# Side-chain replacements in a minibinder against an AbiEii/AbiGii family protein

Let us begin with a proline. It sat in a loop of our target, a nucleotidyl transferase AbiEii/AbiGii toxin family protein from Actinomycetota, where it formed a hydrophobic ridge with the leucine and valine on either side. Our 66-residue minibinder lay against that ridge. Every structure and outcome here was computed, and none was measured experimentally.

The target: MSDPDGPPHDLGRPIEVLDHHGLEYLMVGGVAAIGYGAERPTEDADCVVRRERANLNRLADALQELNARLRVGGMTDAEARLLPVQIDGTTLDMASMSTWMTDAGPFDVLAGLEAPDGRLVPYEELASRAMVLRGDGFVIRAASLEDIIRAKERADRGKDREALVGADNPSDQVTRRAGIRE

The starting binder: MKIYPEAVPAYIKNKPINIPVEIPAESDEKARKIMLALLRFVLKKYKEGKDVTAEDLEKVIEEAKQ

Folding the sequences together gives this model.
Amino acid sequence: MSDPDGPPHDLGRPIEVLDHHGLEYLMVGGVAAIGYGAERPTEDADCVVRRERANLNRLADALQELNARLRVGGMTDAEARLLPVQIDGTTLDMASMSTWMTDAGPFDVLAGLEAPDGRLVPYEELASRAMVLRGDGFVIRAASLEDIIRAKERADRGKDREALVGADNPSDQVTRRAGIRE
Amino acid sequence: MKIYPEAVPAYIKNKPINIPVEIPAESDEKARKIMLALLRFVLKKYKEGKDVTAEDLEKVIEEAKQ
Repeated sequence: MSDPDGPPHDLGRPIEVLDHHGLEYLMVGGVAAIGYGAERPTEDADCVVRRERANLNRLADALQELNARLRVGGMTDAEARLLPVQIDGTTLDMASMSTWMTDAGPFDVLAGLEAPDGRLVPYEELASRAMVLRGDGFVIRAASLEDIIRAKERADRGKDREALVGADNPSDQVTRRAGIRE
Repeated sequence: MKIYPEAVPAYIKNKPINIPVEIPAESDEKARKIMLALLRFVLKKYKEGKDVTAEDLEKVIEEAKQ
């Protein structure tokens, strides 16, 4: 018998709910990478949403249907559930991004993806390059593979630099995408 | 130095309200650590049955920056 408190693995459920509410969004996390054929383990359902009040209201309704609560690193889910989170468009507009735990699993909302120079690329710009990806019974719009890769490289480079703390110049050259060996 | 706008959920007179804060931090990781400290403070006050003030949150931010 399944434990209703166990980790959910239904990646289609969040997409179904978001689409039901008419949300304008793009998938940008590991689900999008799997849709592009990556073999990495899936770990998240990150999205970027159009940050316009009516769309944020639709996001709030979707999050409420998914029984969302803050997902906070360093807190247990039981502790986080005690926080008096109000999920509405005003609250979502206050923060640039938010991380949630839902009945369908972790779900993160980002304000955009970082370009290599640190600029936050918003929904509208990402959407101009977005791709439609098809999976097991669902269709998603995802940020382009290039935009996703550049954002991941930017995040990894930043973390590596902080860990090295004033050592030699960080390795920030061409990534695996280009395959440069010389 | 970046400024991270966040909404801190809290109880004031038994009513849930989101308190807007601006977290000055040098990195996303530091900002998240400060946000965690704010949320733990809110939980502590909730368990004690006490209200949270914006002044309280400012003190937590200042202490967590150290």

That proline was Pro84, and the binder's strands met it with Pro9, Tyr11 and Pro16. The binder's first helix laid Leu36, Leu39 and Leu43 along the target stretch from Val72 to Leu83, while its Lys2 formed a salt bridge with target Glu114. Each mutant was built on, and compared with, the best design so far, which we will call the reference.

1. The binder bearing I17L was predicted to engage the target less tightly than the starting design. Ile17, on the binder's second strand, only grazed target Gln86, and the mutant could not be placed reliably, so contacts offered no explanation. Perhaps a beta-branched side chain suited the strand better. Isoleucine stayed.

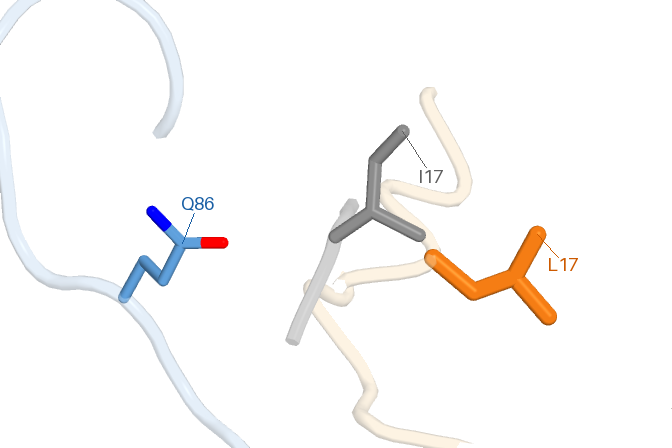
I17L laid onto the earlier pose near target Gln86, with the old side chain gray, the new one orange and target residues blue. Only one of the repeated predictions is pictured each time, with dashes for its possible hydrogen bonds; a bond that most other predictions lack is treated as absent in the text.

2. With E6Q applied, modelled binding was enhanced. Glu6, on the binder's first strand, had merely brushed target Met94, Ala95 and Met97, whereas glutamine hydrogen-bonded to the Met97 backbone. Next door, binder Pro5 gained packing and a backbone-to-backbone hydrogen bond with target Ser96, and binder Glu29 no longer sat near the like charge of target Glu162. A neutral amide probably settled beside this largely nonpolar stretch more easily than a carboxylate. This became the reference.

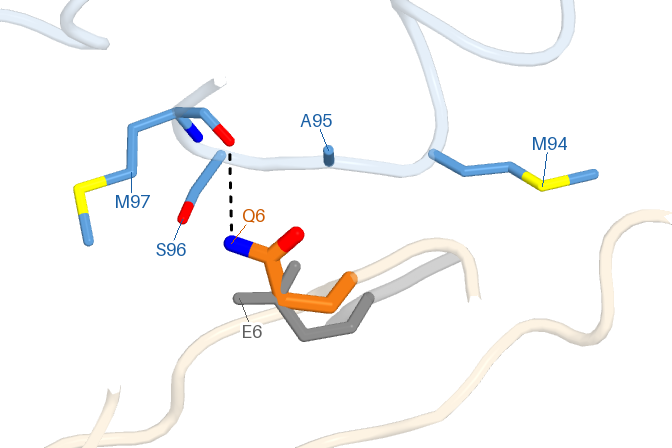
E6Q with target Met94, Ala95, Ser96 and Met97.

3. Predicted affinity for the P5K/I17V/A31H mutant went up. In the binder's first helix, His31 packed against target Met97, where alanine had made no lasting contact. Binder Lys5 preserved the backbone pairing with target Ser96, and Val17 still just skimmed target Gln86. Elsewhere, binder Val42 reached target Leu83, while Tyr11 lost a hydrogen bond to the target's Leu82 backbone. The added packing may have helped, but no replacement was tested alone. All three were carried forward.

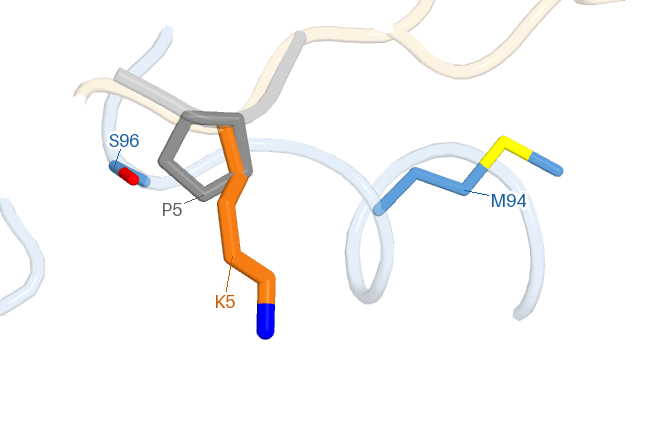
P5K with target Met94 and Ser96.

4. The K13G mutant was, by prediction, about as good a binder as the reference. Neither lysine nor glycine at this binder loop position held any steady contact with the target, which probably explained the indifference. Binder Leu36 lost its packing against target Val72 at no evident cost. The reference kept Lys13.

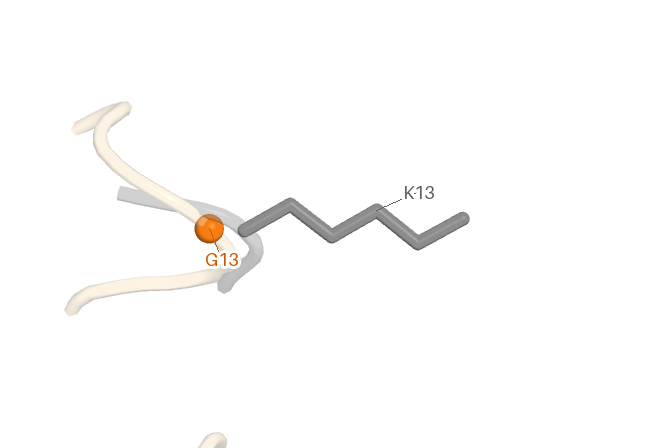
K13G, with no target residue near enough to draw.

5. Computationally, the binder carrying R40H/V42Y bound very unfavorably compared with the reference. Both positions lay in its first helix. Arg40 had hydrogen-bonded to the backbone of target Gly74, and the shorter histidine did not. Tyr42 kept valine's contact with target Leu83 and added packing and a hydrogen bond at Pro84. Yet the binder shifted, losing its links to target Glu114 and Ser96. Either the missing arginine or the bulkier ring could have been responsible, and both replacements were dropped.

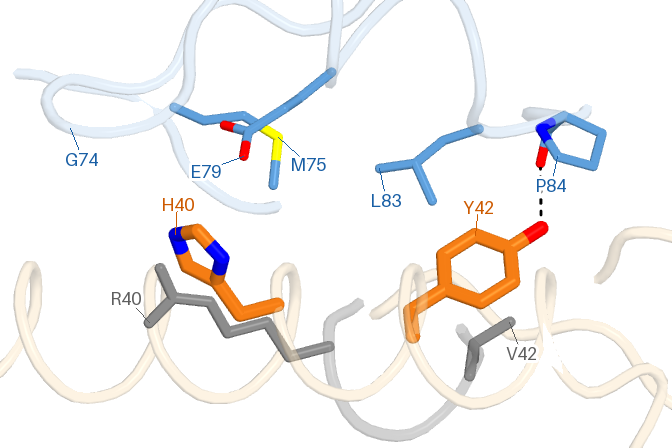
R40H/V42Y with target Gly74, Met75, Glu79, Leu83 and Pro84.

6. The N18S mutant performed better than the reference in the calculations. Like asparagine, serine on the second strand hydrogen-bonded to target Thr91 and rested against Thr91 and Met94. The gains appeared nearby, where binder Pro9 reached target Leu70 and Leu83, and binder Pro20 met target Met94. We might infer that a shorter side chain let the strands sit closer without giving up the hydrogen bond. Ser18 joined the reference.

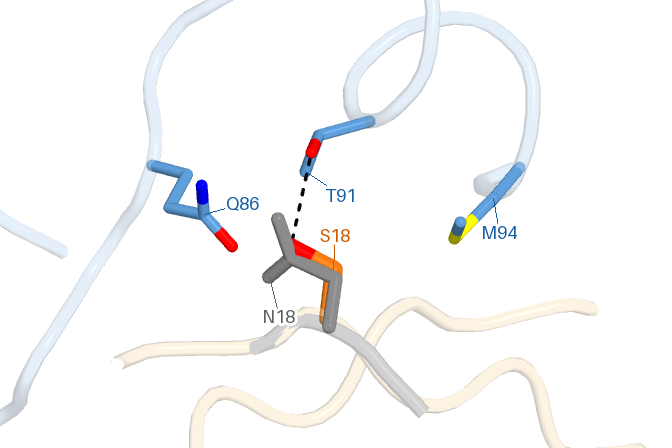
N18S with target Gln86, Thr91 and Met94.

7. The binder bearing Y11M/Y46V was predicted to engage the target more tightly than the reference did. On the first strand, methionine covered target Pro84, as tyrosine had. In the first helix, Val46 now touched that same proline, whereas Tyr46 had found no stable partner. Enclosing the nonpolar ring from both strand and helix was a plausible benefit, although the two effects could not be separated. Both replacements were kept.

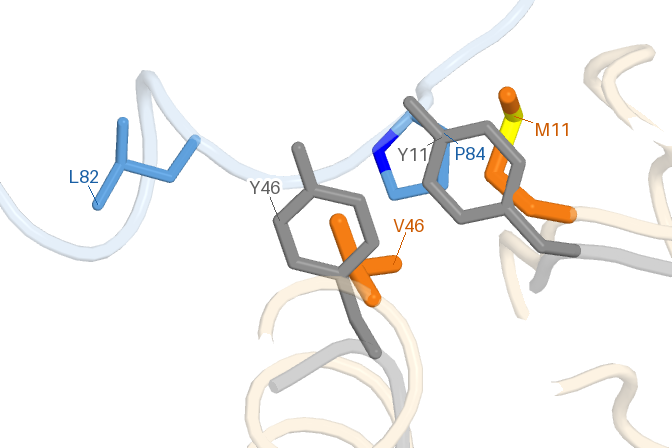
Y11M/Y46V with target Leu82 and Pro84.

8. With R32A/V42I/L43A applied, computed binding was greatly reduced. All three positions lay along the binder's first helix. Alanine at 32 gave up arginine's packing and hydrogen bond to the backbone of target Gly73. Ile42 held target Leu83 but lost Pro84, and Ala43 reached only target Leu82, where leucine had also covered Glu79 and Leu83. The helix's grip seemingly thinned in several places, so no single replacement could be blamed. The reference stood.

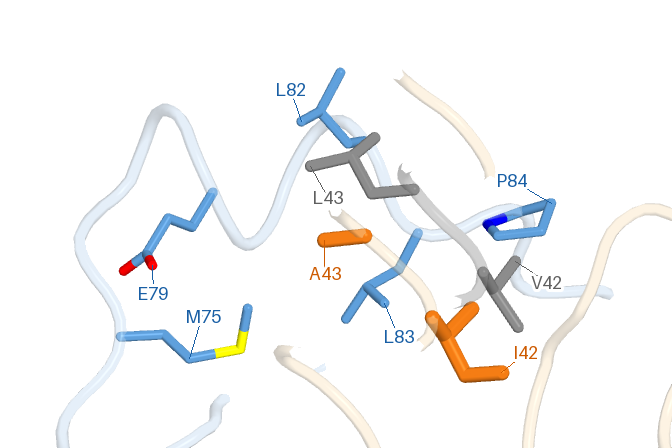
V42I/L43A with target Met75, Glu79, Leu82, Leu83 and Pro84.

9. Predicted affinity for the Q6F/S18I/I19L mutant went down sharply. Binder Gln6 by now only brushed the target around Met94, and phenylalanine instead met target Ala163 and Leu164 in a shifted pose. Ile18 still packed against target Thr91 and Met94 but lacked serine's hydrogen-bonding hydroxyl, and Leu19 lost isoleucine's light touch on Met94. The binder's Lys2 salt bridge, Lys5 backbone pairing and Ala7 packing also disappeared. Extra hydrophobic surface on the strands may have favored a poorer placement. None of these replacements was retained.

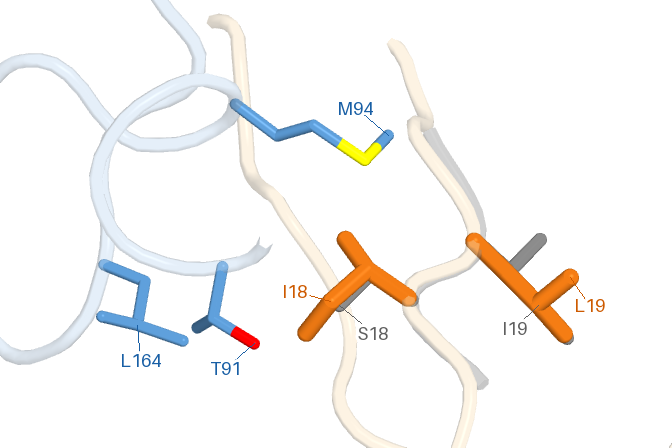
S18I/I19L with target Thr91, Met94 and Leu164, the old binder laid onto the new pose.

10. The S18M/M35G mutant was modelled as a far worse binder than the reference. Met18 packed where serine had, without the hydrogen bond to target Thr91. In the first helix, Met35 had only grazed target Val72, but glycine there could have loosened the binder's own fold. The pose moved, pairing the backbone of binder Ala7 with target Val165 and breaking the links to target Glu114 and Ser96. Either replacement might have caused this, and neither was kept.

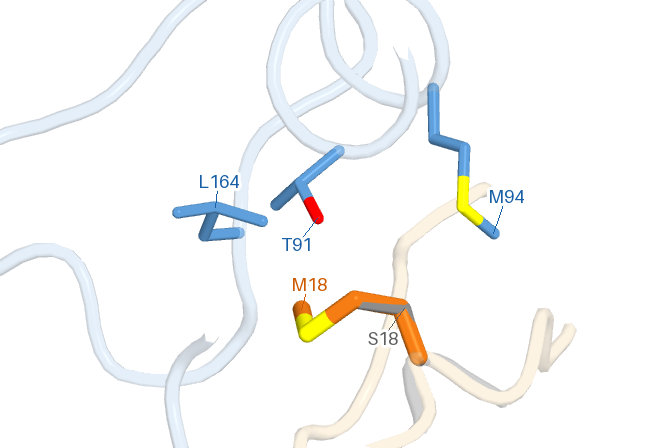
S18M with target Thr91, Met94 and Leu164, the old binder overlaid on the new pose.

11. Computationally, the binder carrying I19Q bound much less favorably than the reference. Ile19, on the second strand, had scarcely touched target Met94, and glutamine made no persistent contact. Even so, the binder shifted, gaining a salt bridge from Arg40 to target Glu79 but losing contacts with target Glu114, Ser96 and Leu70. Isoleucine probably supported the binder's own structure in a way a polar amide could not. It remained in place.

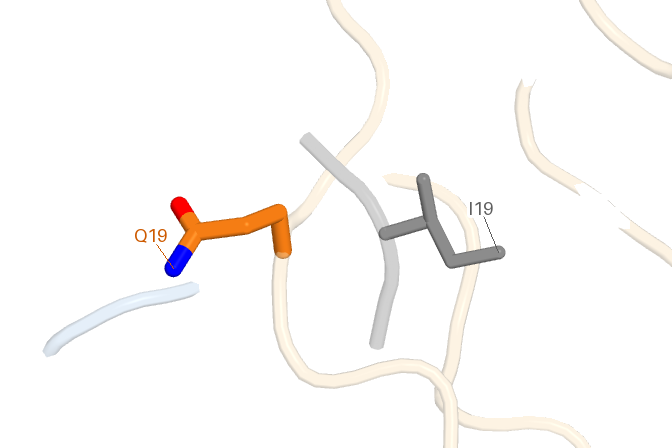
I19Q, the old binder laid onto the new pose, with no target residue close enough to show.

12. The L43I mutant was predicted to perform on par with the reference. From the first helix, isoleucine covered target Glu79, Leu82 and Leu83 just as leucine had, suggesting that either shape supplied enough hydrophobic bulk. A salt bridge from binder Arg40 to target Glu79 appeared without clear benefit, and Leu43 stayed.

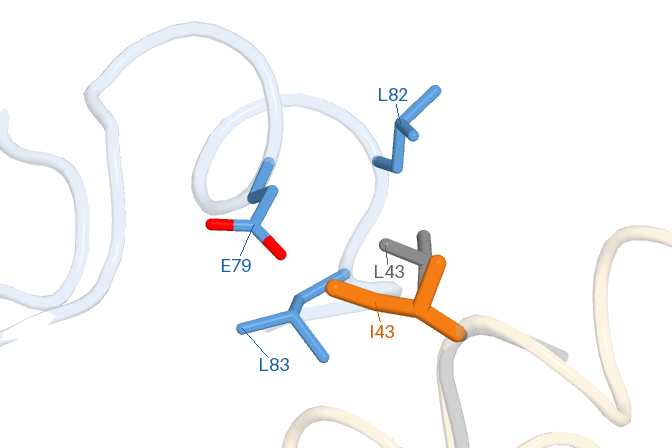
L43I with target Glu79, Leu82 and Leu83.

13. The binder bearing K65L was expected to engage the target about as tightly as the reference did. This position lay in its second helix, where neither side chain made lasting contact with the target, so removing the charge apparently mattered little. The reference was unchanged.

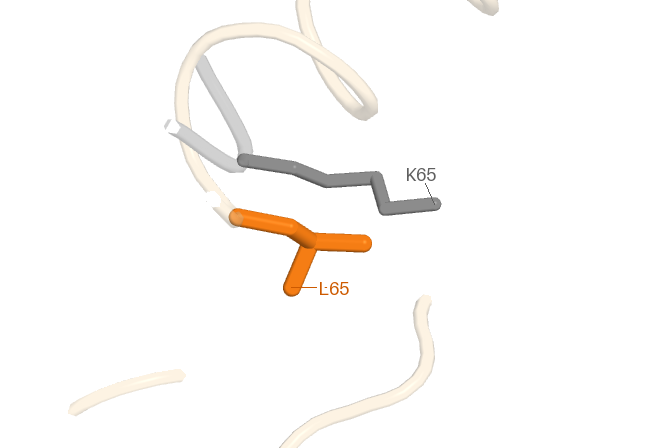
K65L, with no target residue within drawing distance.

14. With P9I/V42W applied, predicted binding was severely reduced. Pro9, on the first strand, had nestled against target Leu70, Pro84 and Val85, and isoleucine held none of them. Trp42 extended valine's coverage of target Leu83 and Pro84 to Val85, but its helix lost contacts with target Gly73, Met75 and Leu70. The larger side chains may have propped the surfaces apart. Both were discarded.

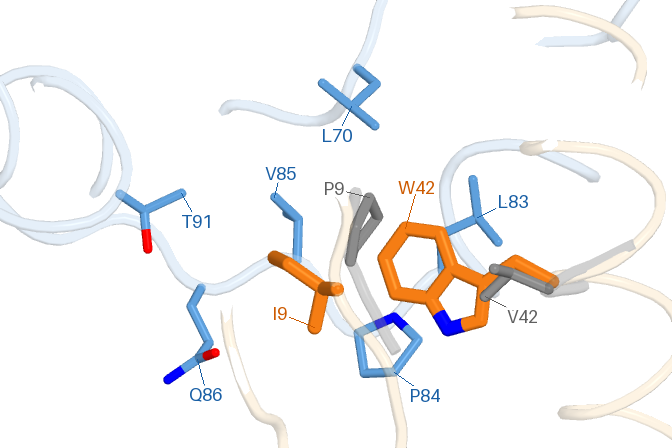
P9I/V42W with target Leu70, Leu83 through Gln86, and Thr91, the old binder laid onto the new pose.

15. Predicted affinity for the P9L mutant fell steeply. Leucine still touched target Pro84 and Val85, but exchanged Leu70 for Gln86 and Thr91. Meanwhile, binder Pro16 came away from target Pro84, and binder Leu43 from target Leu83. Here position 9 changed alone, suggesting that proline's compact, rigid ring provided a fit that a larger hydrophobic side chain disturbed. Proline was retained.

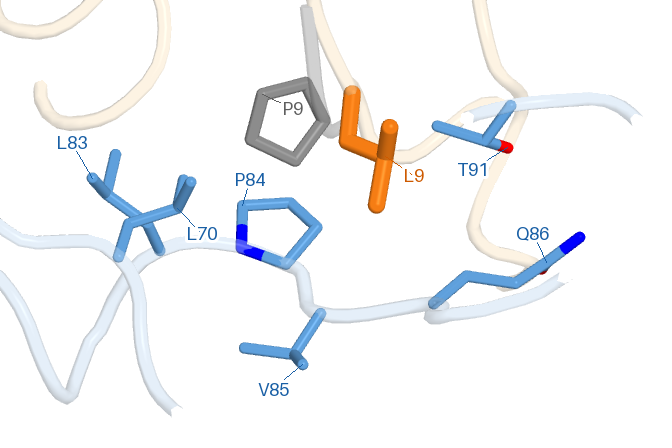
P9L with target Leu70, Leu83 through Gln86, and Thr91.

The best design was therefore the seventh mutant, carrying P5K/E6Q/Y11M/I17V/N18S/A31H/Y46V. It was predicted to bind far better than the starting design, with a confidently modelled interface.

Its sequence: MKIYKQAVPAMIKNKPVSIPVEIPAESDEKHRKIMLALLRFVLKKVKEGKDVTAEDLEKVIEEAKQ

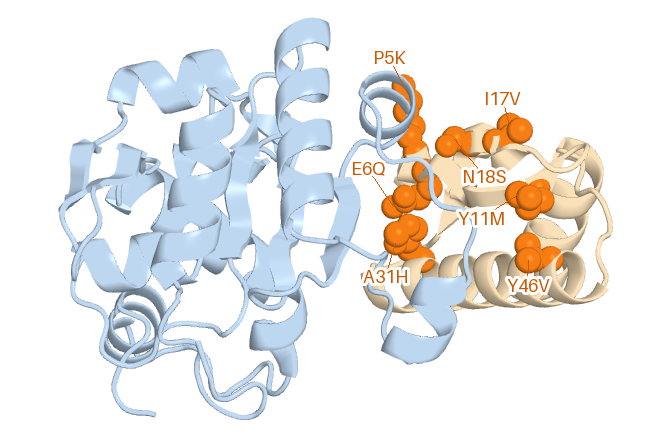
The final complex, with the target pale blue, the binder pale orange and side chains that differ from the start as orange spheres.

So what did this target want? Around its ridge of Leu83, Pro84 and Val85, the predictions favored closely fitted nonpolar side chains on the binder: prolines at 9 and 16, methionine at 11 and valines at 42 and 46. Along the binder's helix, they favored leucines at 36 and 39, leucine or isoleucine at 43, and arginines at 32 and 40, long enough to reach the backbone of target Gly73 and Gly74.

On the strands, they favored a neutral amide at 6, a small hydrogen-bonding residue at 18 facing target Thr91, and Ala7 and Pro20 against target Met94. The better designs also preserved the Lys2 salt bridge to target Glu114 and the backbone pairing of position 5 with target Ser96.

The predictions argued most directly against leucine at binder positions 9 or 17 and glutamine at 19. More tentatively, because those replacements came in groups, they argued against aromatic rings at 6 or 42, hydrophobic residues at 18, and shortening the side chains at 32, 35, 40 or 43.